# An antibody Fv against a peptidylprolyl isomerase

The starting design is an antibody Fv that sits with its third heavy-chain loop, CDR-H3, in an aromatic pocket of a peptidylprolyl isomerase, while its light chain lies along the rim.

Target: MGVDLETISPGDGRTFPKKGQTCVVHYTGMLQNGRKFDSSRDRNKPFKFKIGRQEVIKGWEEGVAQMSLGQRAKLTCSPDVAYGATGHPGVIPPNATLIFDVELIRIE

Starting design: VH: QVQLVQSGAEVKKPGASVKVSCKASGYSKLKNSINWMRQAPGQGLEWMGWINLNNGGTTYADKFQGRVTFTLDTSISTAYMELSRLRSDDTAVYYCARAQLLLSWEVLGKWGQGTLVTVSS VL: DVVMTQSPLSLPVTLGQPASISCRSSQSLLDSYGITPLHWYLQKPGQSPQLLIYLVSNRAWGVPDRFSGSGSGTDFTLKISRVEAEDVGVYYCMQNVEDPITFGQGTKLEIK

Here is the predicted structure of the unmutated complex.
């Protein structure tokens, strides 16, 4: 299964992102061994993207769409919904499963 | 695994043109680009510009504007750099490097092996 | 254009000793997203450059933990806690805040 979502803190349970809306998130991205490769929390500045516009990896497209406003969740993205066999040279190894701690702060 | 394989070394006379290829294998639907750099013998690295692999858009460093052209053949996943009106000070190793968007930022994570272009009379 | 200035340009080091390389930019490298796209590359003899450190302080995968990066704004440092023979080469800092992308002049690390 491409992406698994595990709730860390519940959201409102009723307000979900719709295609074309801007999601405002904080995230921490980790390799499966726990090594952090990126975090918006380290920058103290939320990340914004339009859901359904292929601005982010498929695992986020599918995973964040299942999150309600205010929810914080762990997204486990298999390679086929992340960076695949290509990886991101120097940062994400080939065929890496990625773990994201994502908080959906706002939908705009 | 991602590989960037460049064409072989070239020897050219002043006034000629050279076309260096860079075959970029691997998969990405996210924004990515091929950046071109060069390194004269014993010197540092100099950025020449980039081509967007998703839409073919180009940006050229001012120094090379009018002399350099980047093109893309998507059918064989190959980017090209053509430098015209060659001078002896264009003798350098030319590198391609792939930049791929990781959420909100990019880095030149993979570089080709380099192509030596020698310009001599 | 953002000018990147490295020092020293030549760095002879005894095996096992620490090394430090400075990189200064002509303007702040903090971008509008709160990111500092300052990266370090190592070019070993006869090889193409390889990514060593990204975003100031993050080691690329496969890079030994004896390498570390630090800094902010306009002042950045690469440190090697204990130099090994395989560390020989030319180190470049690079900014990707704005086009044109610019590199430092390079620091040639040699074993003395």

Every structure and outcome here comes from computer prediction, and nothing has been measured at the bench. Binder residues carry H: or L: for the heavy or light chain, and residues without a prefix belong to the target. Numbering is sequential along each chain.

In the pocket, H:Leu102 rests against Phe37, Tyr83, His88 and Val91, and H:Leu103 against Tyr27, Phe47 and Trp60. H:Trp105 hydrogen-bonds to Asp38, while H:Leu30 covers Val56 and Tyr83. Each trial makes its swaps on the baseline, the best design so far.

## CDR-H3 and its neighboring loops

What happens if we swap H:Leu102 to Ser and H:Trp105 to Tyr? The pair is predicted to be very harmful, and the baseline stays. Leucine offers a hydrocarbon surface to the rings of Phe37, Tyr83 and His88, which a small polar serine probably cannot match. Tyrosine may also fail to reproduce tryptophan's contacts with Asp38 and Val91. The variant has no reliable placement on the target, so both explanations are inferences.

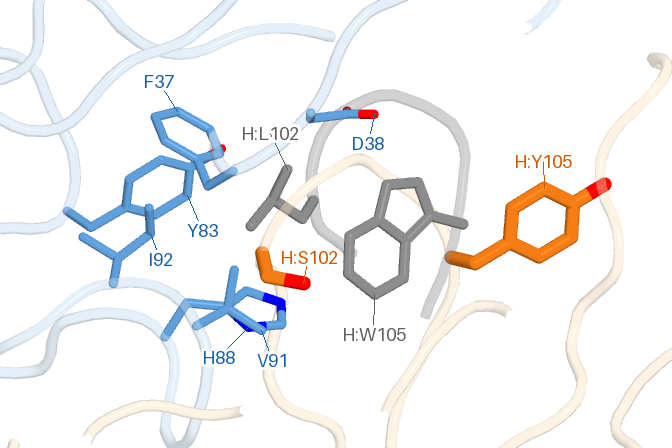
H:Leu102 to Ser and H:Trp105 to Tyr, overlaid on the baseline pose near Phe37, Asp38, Tyr83 and His88, with old side chains gray, new ones orange and target residues blue. Throughout, dashed lines are the polar contacts of just the one model drawn; the description keeps to bonds found in a majority of the models.

How about H:Tyr27 to His with L:Ile35 to Gln? The calculation disfavors them, and neither is kept. H:Tyr27 only grazes Thr86, whereas L:Ile35 lies against Arg43. Arginine has a hydrocarbon stem that may suit a nonpolar neighbor better than glutamine, but the new pose is too uncertain to confirm this.

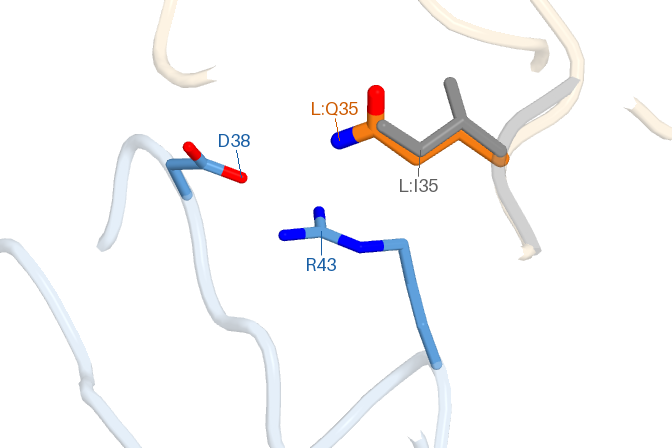
L:Ile35 to Gln, overlaid on the baseline pose beside Asp38 and Arg43.

Suppose we change H:Leu30 to Val, L:Pro37 to Asp and L:Ser57 to Thr? This set is expected to reduce affinity and is dropped. Of these positions, only H:Leu30 has steady target contacts, with Val56 and Tyr83. The shorter valine may fall short of them, although the variant cannot be placed with confidence and the light-chain swaps could act indirectly.

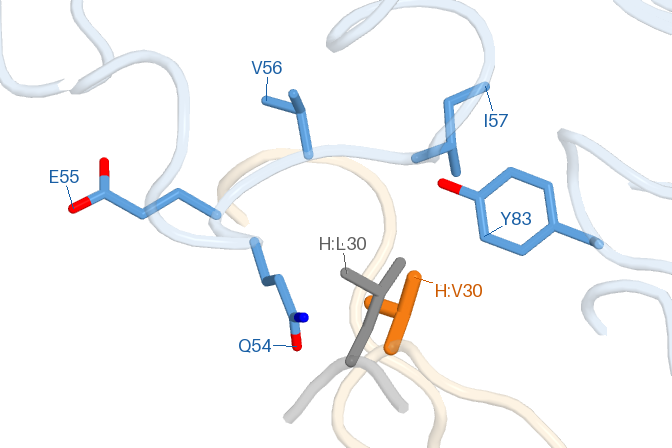
H:Leu30 to Val, with Val56, Ile57 and Tyr83.

What would you expect from H:Leu101 to Gln and H:Trp105 to Phe? Together they are predicted to be helpful, and both enter the baseline. Position H:101 skims Tyr83 and His88 before and after. Phenylalanine still lies against Asp38 but gives up tryptophan's hydrogen bond and its contact with Val91, while H:Ser104 gains a hydrogen bond to Asp38. The smaller ring may let the loop settle differently, though neither swap is tested alone.

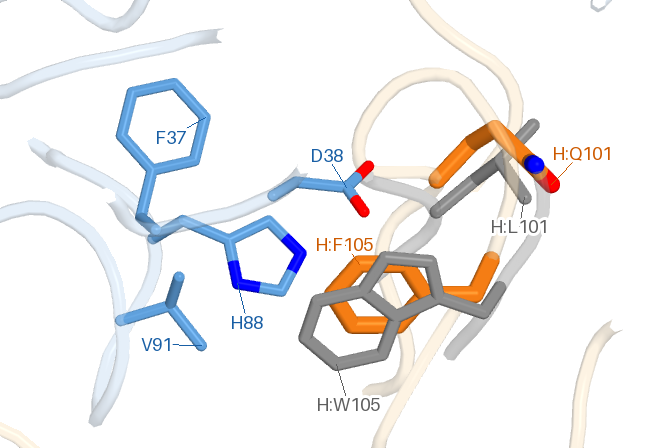
H:Trp105 to Phe and H:Leu101 to Gln, with Phe37, Asp38, His88 and Val91.

## The pocket and its walls

Where do H:Leu102 to Gly and H:Phe105 to Asp take us? They are strongly disfavored by the calculation, so the baseline holds. Glycine removes the side chain that now touches Phe37, Tyr83, His88, Val91 and Ile92. Aspartate puts a negative charge where phenylalanine meets the acidic Asp38. A cavity and charge repulsion are both plausible, but no dependable pose emerges to show either.

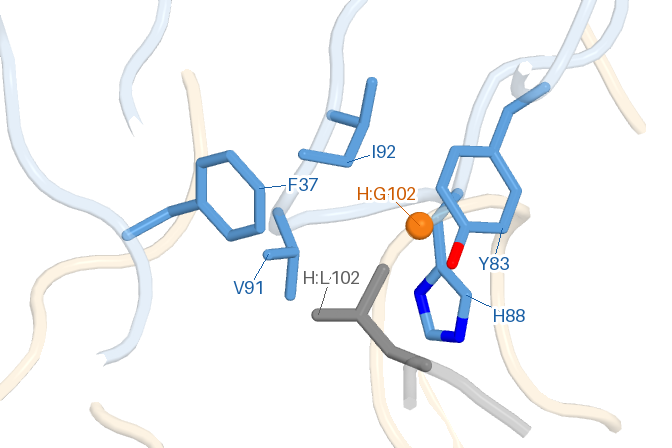
H:Leu102 to Gly, overlaid on the baseline pose among Phe37, Tyr83, His88, Val91 and Ile92.

And if we swap H:Leu30 to Thr and H:Phe105 to Ile? The pair is expected to reduce affinity sharply and is discarded. Threonine is shorter and more polar than the leucine that covers Val56 and Tyr83, and isoleucine replaces the flat ring against Asp38 with a branched chain. Either could spoil the fit, and the new contacts remain unresolved.

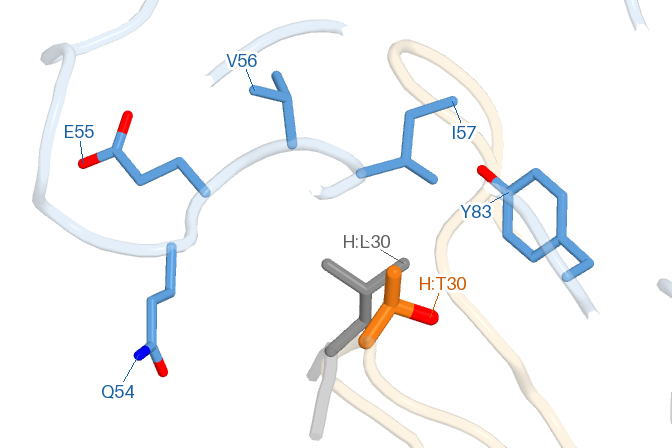
H:Leu30 to Thr, with Val56, Ile57 and Tyr83.

What follows from H:Lys29 to Thr, H:Ser104 to Arg and L:Ser32 to Trp? These swaps are predicted to be very harmful, and none is kept. In the baseline, H:Ser104 sits against Phe47 and hydrogen-bonds to Tyr27, Asp38 and Arg43. L:Ser32 bonds through its backbone to Lys45, and H:Lys29 hardly reaches Gln54. Without a trustworthy pose, we can only suspect that the bulky newcomers crowd the interface, or that the added arginine is repelled by Arg43.

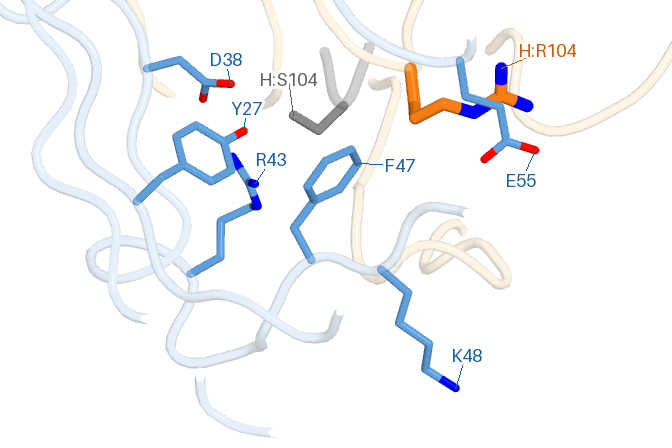
H:Ser104 to Arg, with the target's Tyr27, Asp38, Arg43 and Phe47.

How does the design respond to H:Leu30 to Tyr and L:Tyr54 to Phe? The calculation strongly disfavors the pair, leaving the baseline unchanged. L:Tyr54 touches Val91 and hydrogen-bonds to the backbone of Phe37, and phenylalanine lacks the hydroxyl for that bond. At H:30, a rigid ring may fit Val56 and Tyr83 less well than leucine. The variant's position is uncertain, and the two effects cannot be separated.

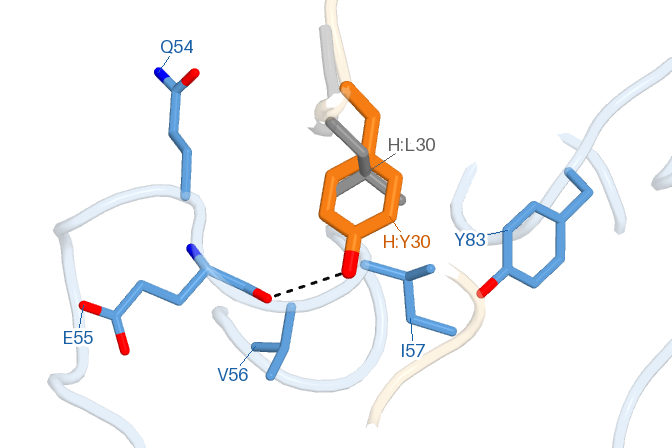
H:Leu30 to Tyr, with Val56, Ile57 and Tyr83.

## Around the target's His88

What about H:Gln100 to Met together with H:Ser104 to Ala? This pair is expected to enhance affinity, and both swaps are carried forward. Methionine keeps the contact and backbone hydrogen bond with His88, and its flexible, nonpolar side chain also reaches Thr86. Alanine stays against Phe47 while losing serine's bonds to Tyr27, Asp38 and Arg43. Those bonds appear dispensable in this combination, perhaps because burying a hydroxyl also costs it its bonds to water.

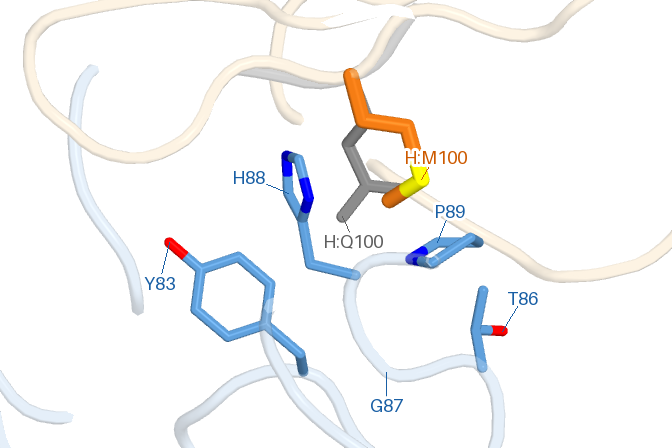
H:Gln100 to Met, with Thr86, His88 and Pro89.

What do H:Gln101 to Ile and L:Tyr33 to Lys do? They are predicted to be harmless but bring no clear gain, so the baseline stays. Isoleucine brushes Tyr83 and His88 just as glutamine does. At L:33, a faint contact with Lys45 becomes faint contact with Arg43 and Lys45. Such loose contacts probably explain why large changes in chemistry matter little here.

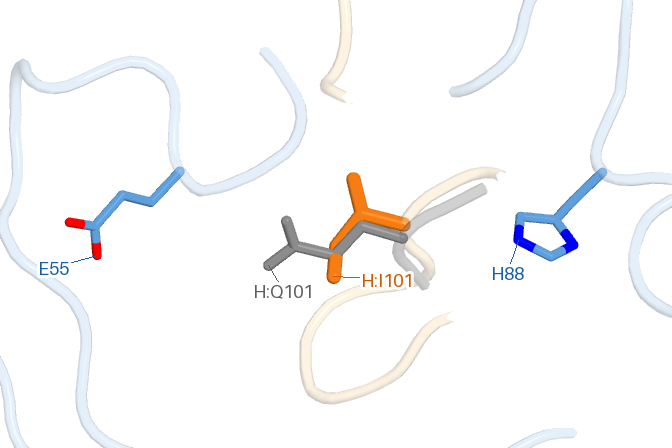
H:Gln101 to Ile, with Glu55 and His88.

How would you judge H:Tyr27 to Leu with H:Leu102 to Gly? They are expected to reduce affinity greatly and are set aside. In this baseline, H:Tyr27 makes a backbone hydrogen bond to Thr86, which leucine could in principle keep. Glycine has nothing to put against Phe37, Tyr83, His88 and Val91. No convincing pose is found, as in the earlier trials that replace H:Leu102, so suspicion falls mainly on that swap.

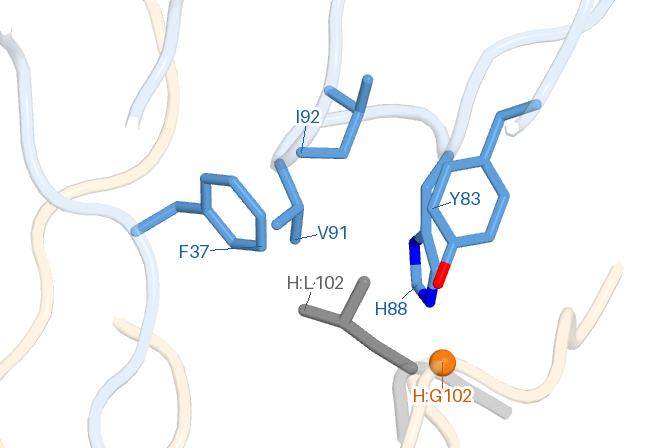
H:Leu102 to Gly, with Phe37, Tyr83, His88, Val91 and Ile92.

Suppose we swap H:Gln101 to Lys and L:Val56 to Ala? The calculation favors this variant, which becomes the baseline. Lysine, like glutamine, only skims Tyr83 and His88, and neither residue at L:56 touches the target steadily. The backbone bond from H:Tyr27 to Thr86 is lost. The contacts do not explain the gain.

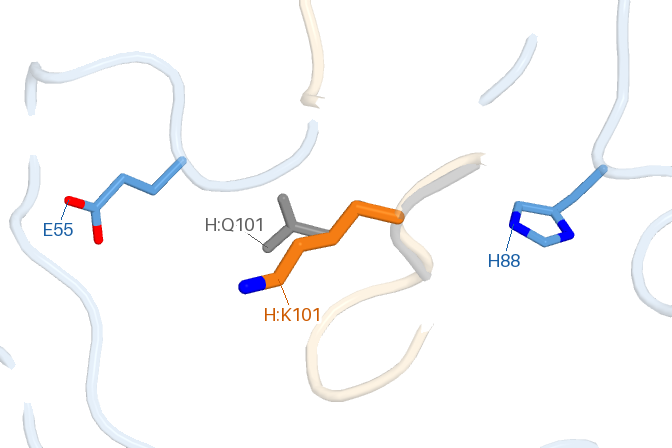
H:Gln101 to Lys, with Glu55 and His88.

## The light chain along the rim

What comes of H:Asn52 to Ser, L:Ile35 to Val and L:Pro37 to Asn? The set is predicted to be helpful, and all three join the baseline. Valine keeps isoleucine's contact with Arg43, while the other two positions have no steady target contact before or after.

The differences appear elsewhere. L:Tyr33 now lies against Phe47 and makes a backbone hydrogen bond to Arg43, H:Leu30 reaches Ile57, and H:Leu102 loses its contact with Tyr83. This suggests a small reseating of the binder, which we cannot assign to any one swap.

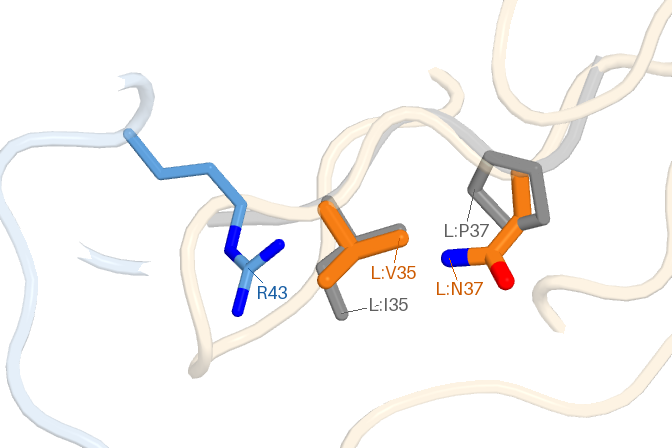
L:Ile35 to Val and L:Pro37 to Asn, with Arg43.

What if we change H:Gly109 to Ser, L:Tyr33 to Glu and L:Leu55 to Ile? Affinity is expected to stay about the same, and the swaps are not adopted. Glutamate only grazes the rim, giving up tyrosine's close fit with Phe47 and its hydrogen bonds to Arg43 and Lys48. Serine, however, rests on Pro89 and bonds to its backbone, where glycine hardly makes contact. Position L:55 remains marginal.

Elsewhere, H:Leu102 regains Tyr83 and L:Ala60 bonds to Arg35, while H:Leu30 loses Ile57 and L:Leu51 loses Gly90. The gains and losses may simply cancel.

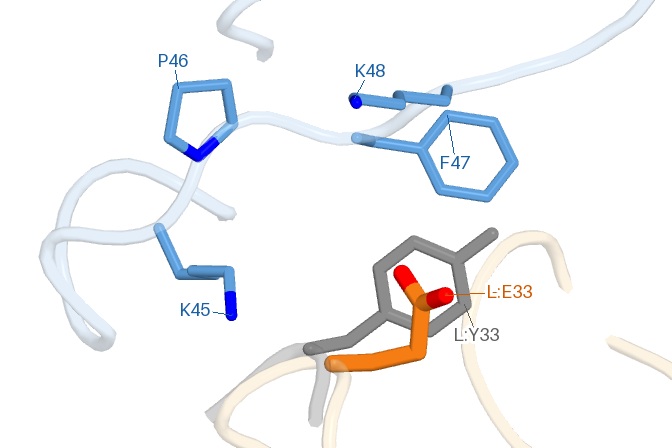
L:Tyr33 to Glu, with Lys45, Pro46, Phe47 and Lys48.

## Around the target's Phe47 and Asp38

How do H:Leu103 to Thr and L:Tyr54 to Val fare? They are strongly disfavored by the calculation, and the baseline stands. Leucine touches Tyr27, Phe47, Val56 and Trp60. Threonine adds hydrogen bonds to Tyr27 and Asp38 but loses Phe47 and Val56. Valine at L:54 loses the bond to the Phe37 backbone and scarcely reaches Val91, and L:Tyr33 loses its bonds to Arg43 and Lys48. The new polar contacts apparently cannot repay the combined losses in the pocket and on the rim.

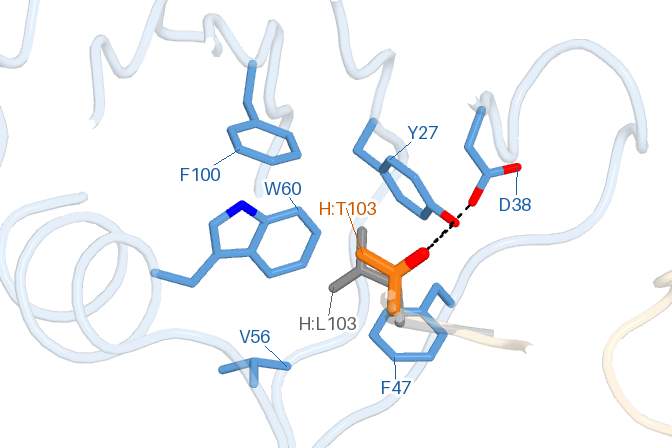
H:Leu103 to Thr, with the target's Tyr27, Asp38, Phe47, Val56 and Trp60.

What would H:Met100 to Leu, H:Ala104 to Phe and H:Phe105 to Asp bring? The combination is predicted to be very harmful and is dropped. Branched leucine may not follow methionine's path across Thr86 and His88, phenylalanine may overfill alanine's place beside Phe47, and aspartate again risks repulsion from Asp38. With no secure placement for the variant, these remain possibilities.

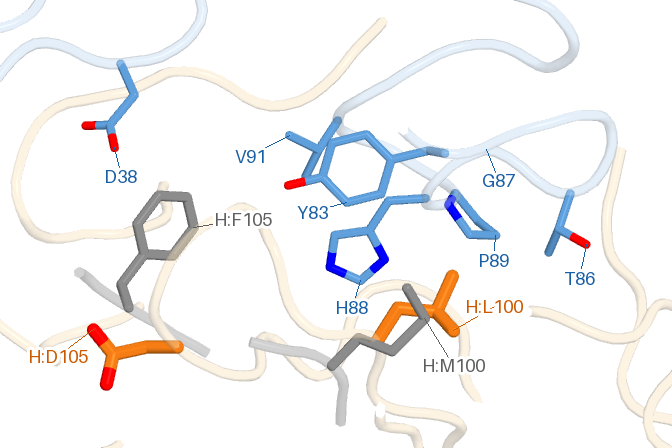
H:Met100 to Leu and H:Phe105 to Asp, with Asp38, Thr86 and His88.

And H:Lys101 to Thr with H:Ala104 to Leu? They are expected to reduce affinity substantially, so neither is kept. Threonine skims Tyr83 and His88 as lysine does, and leucine still meets Phe47. However, H:Leu30 loses Val56 and Ile57, and H:Leu102 loses Ile92. New contacts form at the edge, from H:Tyr27 to Thr86, H:Met100 to Pro89 and L:Ala60 to Arg35. One reading is that the larger side chain at H:104 shifts the binder, trading pocket contacts for peripheral ones.

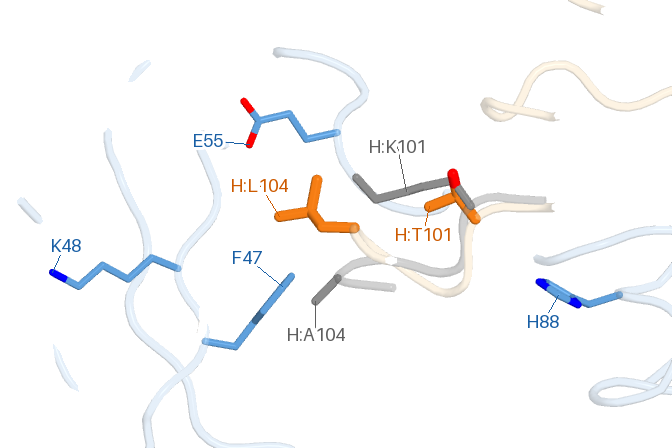
H:Ala104 to Leu and H:Lys101 to Thr, with the baseline binder overlaid on the new pose near Phe47, Lys48, Glu55 and His88.

## The whole interface

The best design is the baseline reached with H:Asn52 to Ser, L:Ile35 to Val and L:Pro37 to Asn. It also carries H:Met100, H:Lys101, H:Ala104, H:Phe105 and L:Ala56, and the calculation strongly favors it over the start, with a confidently predicted interface.

Final design: VH: QVQLVQSGAEVKKPGASVKVSCKASGYSKLKNSINWMRQAPGQGLEWMGWISLNNGGTTYADKFQGRVTFTLDTSISTAYMELSRLRSDDTAVYYCARAMKLLAFEVLGKWGQGTLVTVSS VL: DVVMTQSPLSLPVTLGQPASISCRSSQSLLDSYGVTNLHWYLQKPGQSPQLLIYLASNRAWGVPDRFSGSGSGTDFTLKISRVEAEDVGVYYCMQNVEDPITFGQGTKLEIK

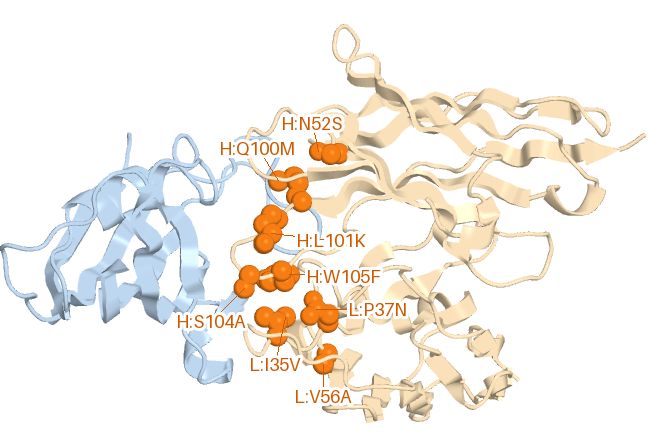
The final complex, with the target pale blue, the binder pale orange and the side chains that differ from the start as orange spheres.

So what does this target want from a binder? Every trial combines swaps, so the lessons for single positions are inferences. The predictions favor leucines at H:102 and H:103 in the aromatic pocket, and another at H:30 against Val56, Ile57 and Tyr83. Around them, they favor methionine at H:100 beside Thr86 and His88, a small residue at H:104 beside Phe47, and phenylalanine at H:105 against Asp38.

On the rim, the favored designs keep L:Tyr54 with its hydroxyl bonded to the Phe37 backbone, and a branched nonpolar residue at L:35 against Arg43. Positions H:101 and L:33 appear to accept more varied chemistry.

The predictions disfavor designs that shrink those leucines or make them polar, add bulk at H:30 or H:104, or place an acid next to Asp38. Overall, they favor preserving a close nonpolar fit in the pocket over trading it for extra hydrogen bonds.